Client: The target is ferredoxin:thioredoxin reductase: MSKTKKEKNIEDTRKFVEMVAKKNAWKLTRDVEFLDSIIDGLNANYNRYGYYSCPCRDGDGVKEEDKDIICPCDYCIPDQEEYGHCYCGLYLTQDFYDSGKETQGIPERRPL

The starting nanobody, numbered sequentially like the target, is: EVQLVESGGGLVQAGGSLRLSCVASGIIRNMNIMAWYRQPPGNERDWVATIFARVDVYADSVKGRFTVSRDNAKNTLYLQMNSLEPEDTATYYCWDFFDNIWGQGTLVTVSS

Folding the sequences together gives this model.
């Protein structure tokens, strides 16, 4: 028997991301177009896998294996402490946001 | 040092197709986030499509008509554009998130 799962739309995913940022006192990237693309990627991953797997990482597609990279990932806090933003560039510290700096790739903290 | 070079632009009639290429030179450390943007004449840059690790996402205006793809062996990102409309007229840019670099662009003109 198959389970029917309601798909998430883009606005559901946007609200999720905004809630995560608010709850953690994080800011979202100032790059609105990049933000929209990440939200789209999270939404697509949710509808594909059933959880908000990081679109920037090549997950296994199995929730227990991907638990550390479900948004917000386990590395988000230490990445923000060191670089001012998370691996995907989605979540920023307040100081980084206020600096006006652009996000970019940072080293992968996820153990292999 | 990484450089991105777009090609494949040109003049095409409405309803036609074009395939753009973006060739990356140098060492690209991570191709898990690359995107296409476009800048219509006299207008601001618009997001077109992003390819993530295992998903690709599109702006609503191109969904179903454009397809992004990647050939890792050739370090090349593609944009297949079908059912072109005059509103697709723009300079198309390739972007690499991890190195935060842009190509120089390739002009697409769609005549009615």
């Amino acid at each position: 028997m198959s389970k029917t799962k309601k798909e998430k739309n883009i606005e559901d995913t946007r609200k999720f991301v905004e809630m995560v940022a608010k709850k953690n006192a994080w800011k979202l990237t100032r790059d609105v177009e990049f933000l929209d693309s990440i939200i789209d990627g999270l939404n697509a991953n949710y509808n594909r896998y059933g959880y908000y797997s990081c679109p920037c990482r090549d997950g296994d597609g199995v929730k227990e294996e991907d638990k550390d990279i479900i948004c917000p990932c386990d590395y988000c806090i230490p990445d923000q402490e060191e670089y001012g933003h998370c691996y995907c560039g989605l979540y920023l510290t307040q100081d980084f946001y206020d600096s006006g700096k652009e996000t970019q790739g940072i080293p992968e903290r996820r153990p292999l | 040092e990484v450089q991105l070079v777009e090609s494949g632009g040109g003049l095409v009639q409405a309803g036609g197709s074009l395939r753009l290429s973006c060739v990356a030179s140098g060492i690209i450390r991570n191709m898990n986030i690359m995107a296409w943007y476009r800048q219509p004449p006299g207008n601001e840059r618009d997001w077109v499509a992003t390819i993530f690790a295992r998903v690709d996402v599109y702006a609503d205006s191109v969904k179903g008509r454009f397809t992004v793809s990647r050939d890792n062996a050739k370090n090349t990102l593609y944009l297949q554009m079908n059912s072109l409309e005059p509103e697709d007229t723009a300079t198309y840019y390739c972007w690499d998130f991890f190195d935060n670099i842009w190509g120089q662009g390739t002009l697409v003109t769609v005549s009615s």

Consultant: All structures and binding effects here are predicted from modelled interfaces, not measured.

Client: What does W95L do? The binder's W95, in CDR3, rests against target F34.

Consultant: Predicted affinity is far lower, and the variant has no reliable binding pose. Leucine is still hydrophobic, but probably cannot replace the broad ring that covers F34. The starting design remains the running best.

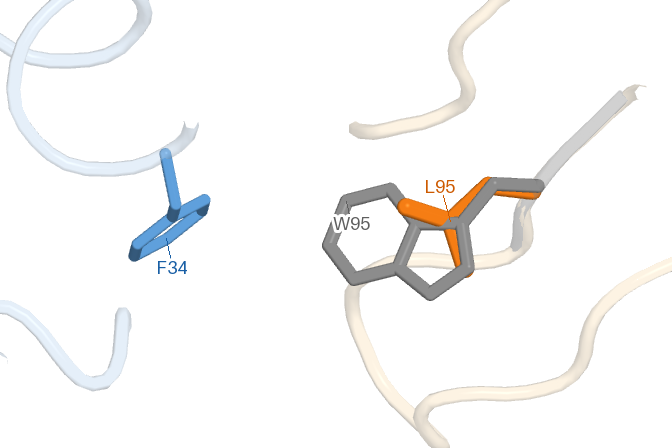
W95L beside target F34, with the old side chain gray, the new one orange and target residues blue. Here and below, any dashes link polar atoms that lie close in one sampled model; the text goes by what most predictions agree on, which may be fewer bonds.

Client: And F97M+F98Y? Binder F97 touches target F34, C88 and Q104, while binder F98 touches target Y87 and G105 and shares a backbone hydrogen bond with G105.

Consultant: The pair is strongly disfavored by the calculation, and its placement is uncertain. Losing one ring or adding a hydroxyl to the other could disturb the fit, but their effects cannot be separated.

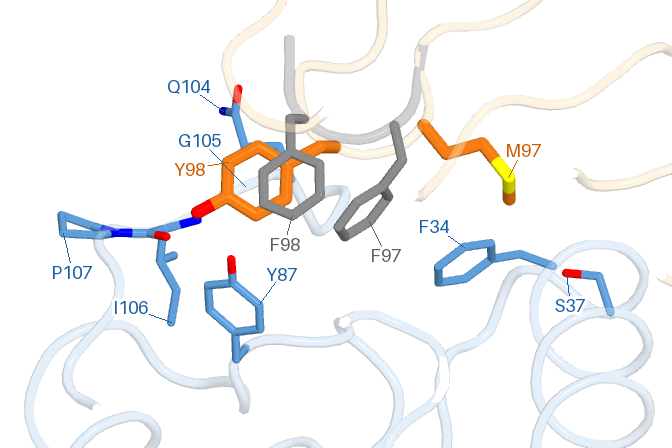
F97M+F98Y laid onto the earlier pose, with target F34, S37, Y87 and Q104 through P107.

Client: What about N100E, where the asparagine hydrogen-bonds to target E102?

Consultant: It is expected to hurt. Glutamate meets target Q104 and bonds to the G105 backbone, and binder I33 reaches target F34, but binder F98 loses its hold on G105. That loss, or a negative charge near E102, may outweigh the gains.

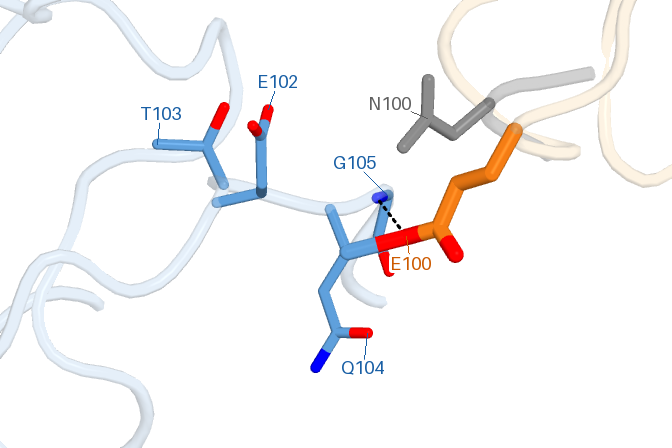
N100E with target E102, T103, Q104 and G105.

Client: In CDR2, binder R54 forms a salt bridge with target D58, and its backbone bonds to target R48. How does R54K fare?

Consultant: Predicted affinity is essentially unchanged. Lysine keeps both interactions and adds a hydrogen bond to the target's G59 backbone. Either positive side chain seems to satisfy D58, and the running best keeps arginine.

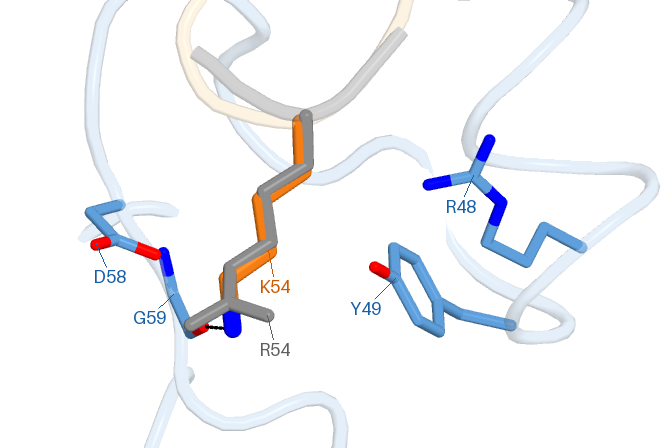
R54K with target R48, Y49, D58 and G59.

Client: Binder T50 only grazes target S37. What happens with T50L?

Consultant: The modelled interaction gets much weaker, with no dependable pose. A light contact need not mean spare room: leucine may be too bulky here, and it lacks a hydroxyl to offer the serine.

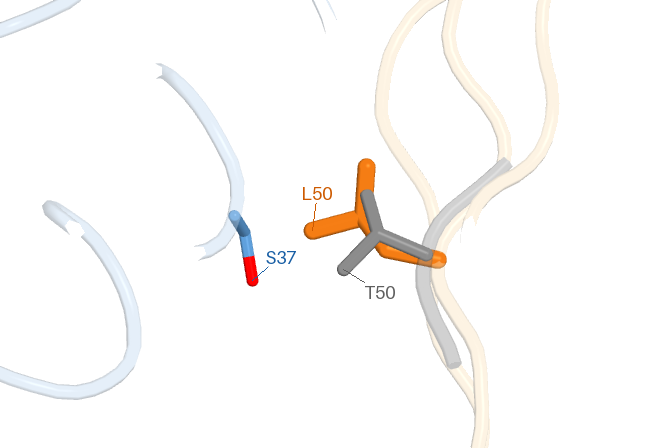
T50L beside target S37.

Client: What of F98I, replacing the ring that lies against target Y87 and G105?

Consultant: It is computed to be very unfavorable, and no convincing complex emerges. Branched isoleucine probably cannot reproduce the flat face that phenylalanine presents to those residues.

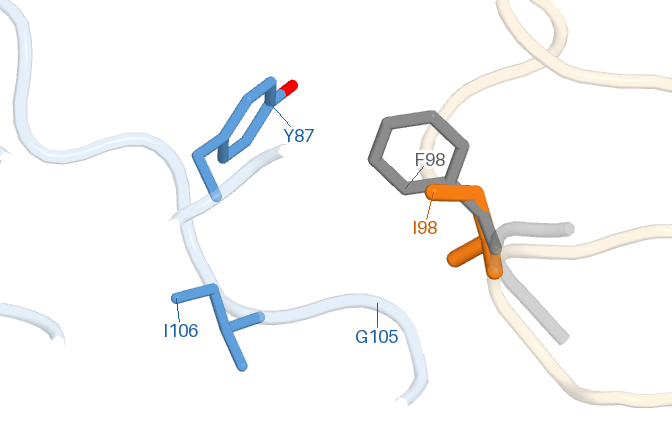
F98I with target Y87, G105 and I106.

Client: Binder V55 sits against target A44. And V55Q?

Consultant: Predicted affinity is much lower. The binder's position is too uncertain to assign contacts, but a longer, polar side chain may fit poorly against this target helix.

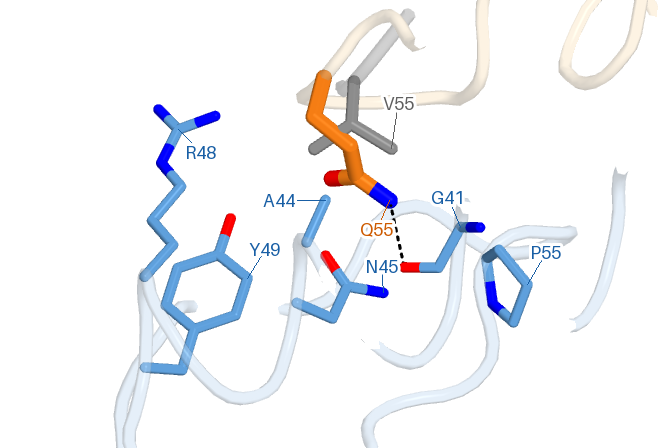
V55Q with target G41, A44, N45, R48, Y49 and P55.

Client: R54K+F97N changes both the partner of target D58 and the ring on target F34, C88 and Q104. What follows?

Consultant: It is expected to hurt badly, and leaves no trustworthy pose. Since R54K alone is about neutral, F97N is the likely cause, presumably because a small amide cannot cover the same surface.

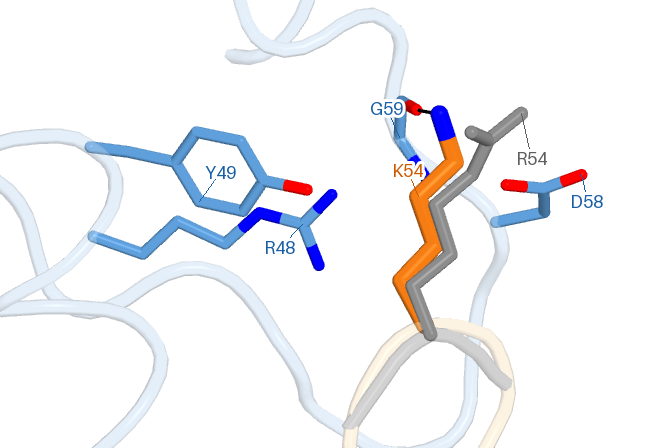
The R54K edit of this pair, with target R48, Y49, D58 and G59.

Client: How about A53P? The alanine touches target R57 and D58 and makes a backbone hydrogen bond with target P55.

Consultant: It is favored by the calculation and becomes the running best. Proline gives up that bond but touches target C56 as well as R57 and D58, while binder T50 settles against target S37. Binder N30 and N32 lose their hydrogen bonds to the target, and binder F52 leaves target G41. Closer packing and a stiffer CDR2 may more than repay those losses.

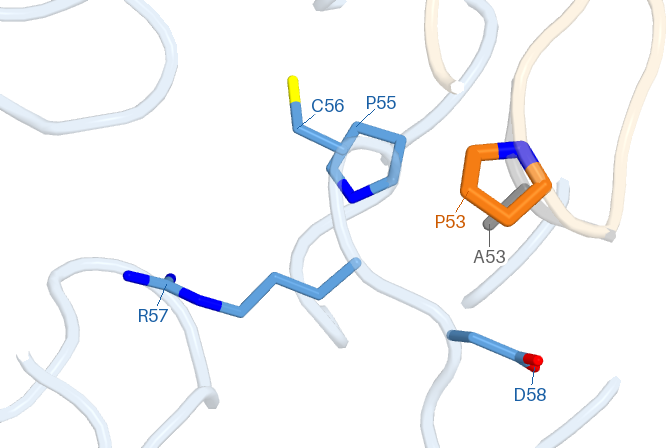
A53P with target P55, C56, R57 and D58.

Client: Binder F52 now contacts target S37, I38, P55 and C56. What does F52M do?

Consultant: Here the modelled interaction gets far weaker. Methionine retains only P55, and the binder's framework residues Y37 and W47 lose contact with target E33 and S37, respectively. Binder N30 and N32 regain their bonds, apparently too little to offset the lost packing.

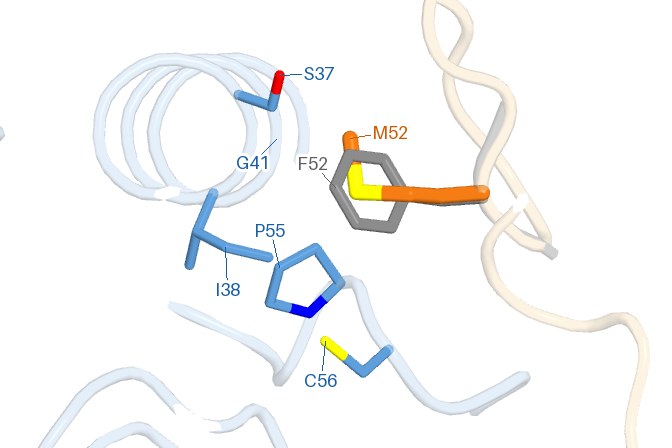
F52M with target S37, I38, G41, P55 and C56.

Client: And F97K+D99Q? Binder F97 lies on target F34, C88 and Q104, and binder D99 just brushes Q104.

Consultant: The pair is computed to be highly unfavorable. Lysine still reaches F34 and bonds to target T103, but loses C88 and Q104; glutamine finds no lasting partner. A charge in place of the ring is a plausible cost, though neither edit is isolated.

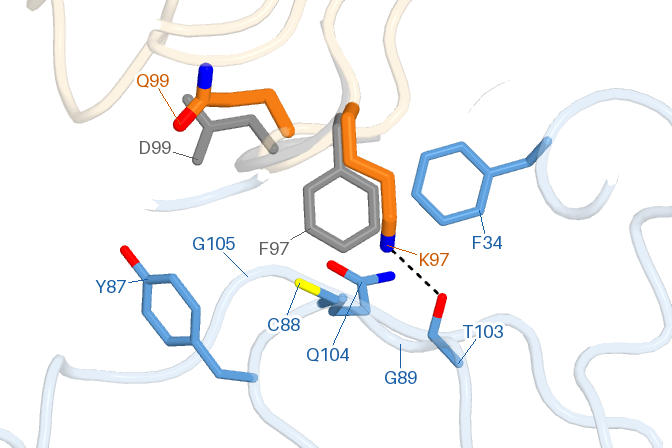
F97K+D99Q with target F34, Y87 through G89 and T103 through G105.

Client: What about P53A+D99N? The proline touches target C56, R57 and D58, and the aspartate skims target Q104.

Consultant: Predicted affinity is far lower. Alanine recovers its backbone bond with target P55 but loses C56, and asparagine makes no consistent contact. Undoing the proline probably explains part of this, and removing the binder's charge at 99 may contribute.

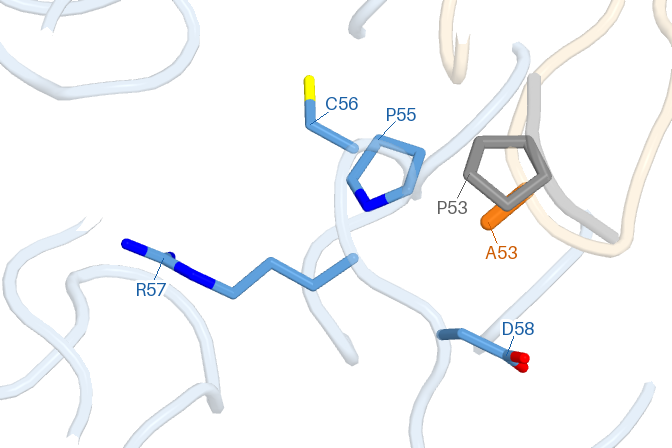
The P53A edit of this pair, with target P55, C56, R57 and D58.

Client: In the running best, binder V55 only lightly meets target G41, A44 and N45. How does V55T compare?

Consultant: It is disfavored by the calculation. Threonine makes the same faint contacts, so they do not explain the difference.

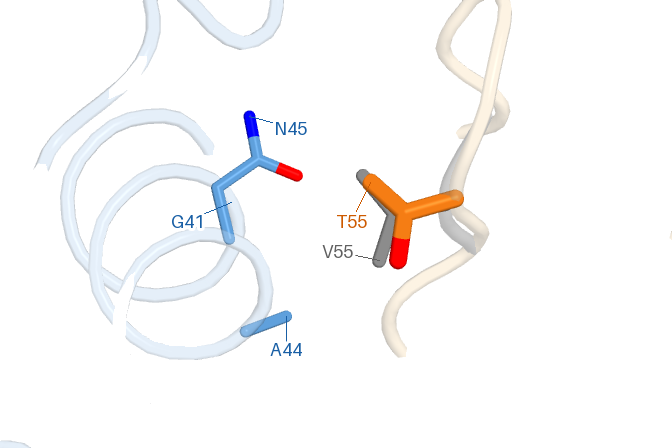
V55T with target G41, A44 and N45.

Client: And I33L+V55T, combining that edit with one in CDR1, where binder I33 touches target C56?

Consultant: The modelled interaction gets stronger, and both edits join the running best. Leucine spans target F34 and C56, and threonine now rests on target A44. Binder R29 and N32 gain bonds to the target backbone at G105 and C56, respectively, while binder F98 loses its bond to G105. As V55T alone is unfavorable, leucine's reach probably drives the gain, though the edits may cooperate.

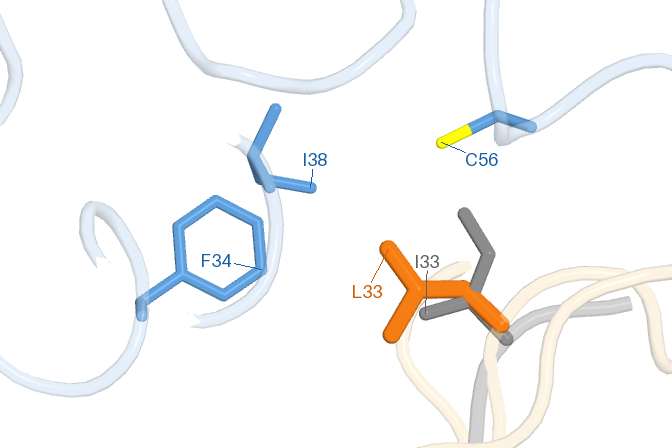
The I33L edit of this pair, with target F34, I38 and C56.

Client: Binder F98 now lies against target C56, Y87 and G105. What about F98H?

Consultant: It is expected to hurt greatly, with no well-defined pose. Histidine keeps a ring, but a smaller, more polar one, suggesting that this patch needs hydrophobicity as well as flatness.

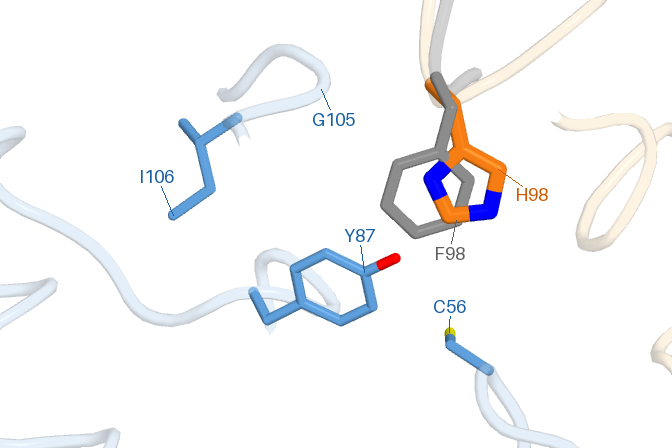
F98H laid onto the earlier pose, with target C56, Y87, G105 and I106.

Client: What does N32L do, given the asparagine's hydrogen bond to the target's C56 backbone?

Consultant: It is heavily disfavored by the calculation. Leucine makes only glancing contact with target C56 and Y87. Its side chain cannot hydrogen-bond, so it likely removes a useful interaction and offers little in return.

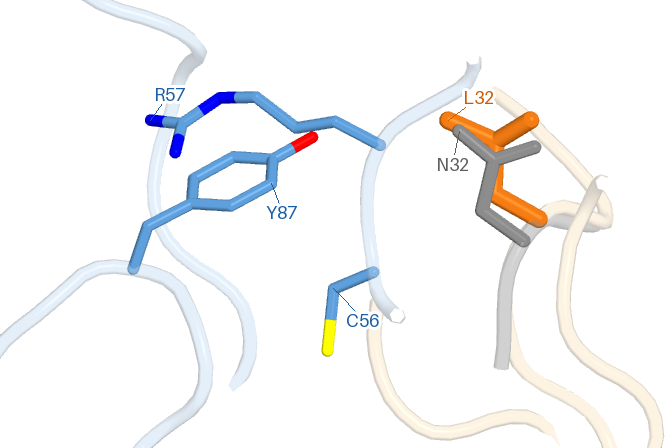
N32L with target C56, R57 and Y87.

Client: And P53R+F97H? The proline meets target C56 through D58. The phenylalanine now covers target F34, C88 and T103 through G105, with a backbone bond to G105.

Consultant: Predicted affinity is much lower, and the binder cannot be placed reliably. Arginine could crowd the loop near target R57, and histidine could be too polar beside F34. Either or both may be responsible.

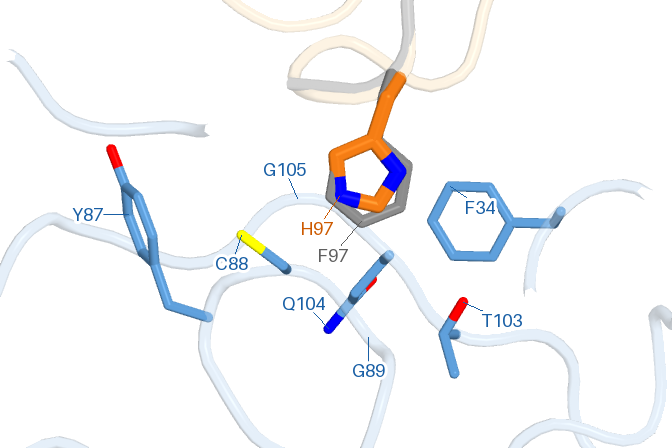
The F97H edit of this pair, with target F34, Y87 through G89 and T103 through G105.

Client: What about F52M on the present running best, where the ring touches target S37, I38, G41, P55 and C56?

Consultant: This time it is computed to be favorable, and it is carried forward. Methionine holds both S37 and P55. Binder R54 gains a hydrogen bond to target Y49 and binder T55 meets G41, although binder L33 leaves C56. Near target E33, binder W47 loses a backbone bond, but binder D46 no longer brings a like charge close.

The two backgrounds for F52M differ only by I33L+V55T, so that pair apparently lets the interface settle differently around a flexible side chain.

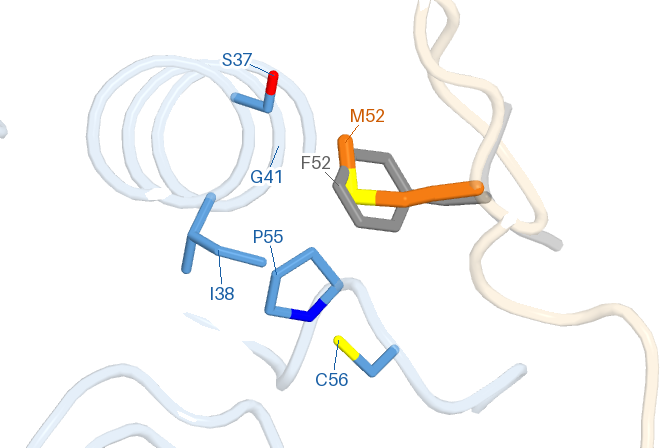
F52M in the I33L+A53P+V55T background, with target S37, I38, G41, P55 and C56.

Client: Which design is best overall?

Consultant: The one carrying I33L+F52M+A53P+V55T. Its predicted affinity is far higher than the starting design's, and its interface is modelled with confidence: EVQLVESGGGLVQAGGSLRLSCVASGIIRNMNLMAWYRQPPGNERDWVATIMPRTDVYADSVKGRFTVSRDNAKNTLYLQMNSLEPEDTATYYCWDFFDNIWGQGTLVTVSS

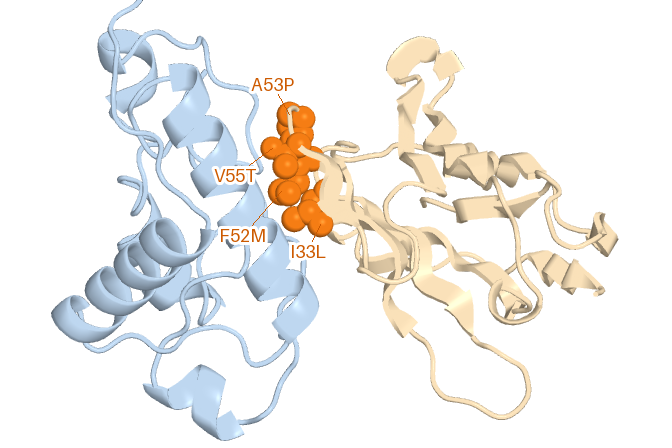
The final complex, with the target pale blue, the binder pale orange and the side chains of I33L+F52M+A53P+V55T as orange spheres.

Client: So what does this target want from a binder?

Consultant: The predictions favor large, hydrophobic aromatics in CDR3: binder W95 on target F34, binder F97 across target F34, C88 and T103 through G105, and binder F98 on target C56 and Y87. Every variant that alters one is strongly disfavored, although position 97 is only ever changed alongside another.

Around that core, they favor specific polar partners: binder N32 for the target's C56 backbone, a small hydroxyl-bearing T50 for target S37, neutral asparagine at binder position 100, and a positive charge at binder position 54 for target D58. Proline suits binder position 53, against the target's C56 to D58 loop, and leucine at binder position 33 adds contact with target F34.

Binder M52 and T55 depend on their surroundings: threonine is favored only together with L33, and methionine only once both are present. The predictions argue against trading the CDR3 rings for aliphatic or polar groups, and against giving the binder leucine at 32 or 50, glutamine at 55 or glutamate at 100.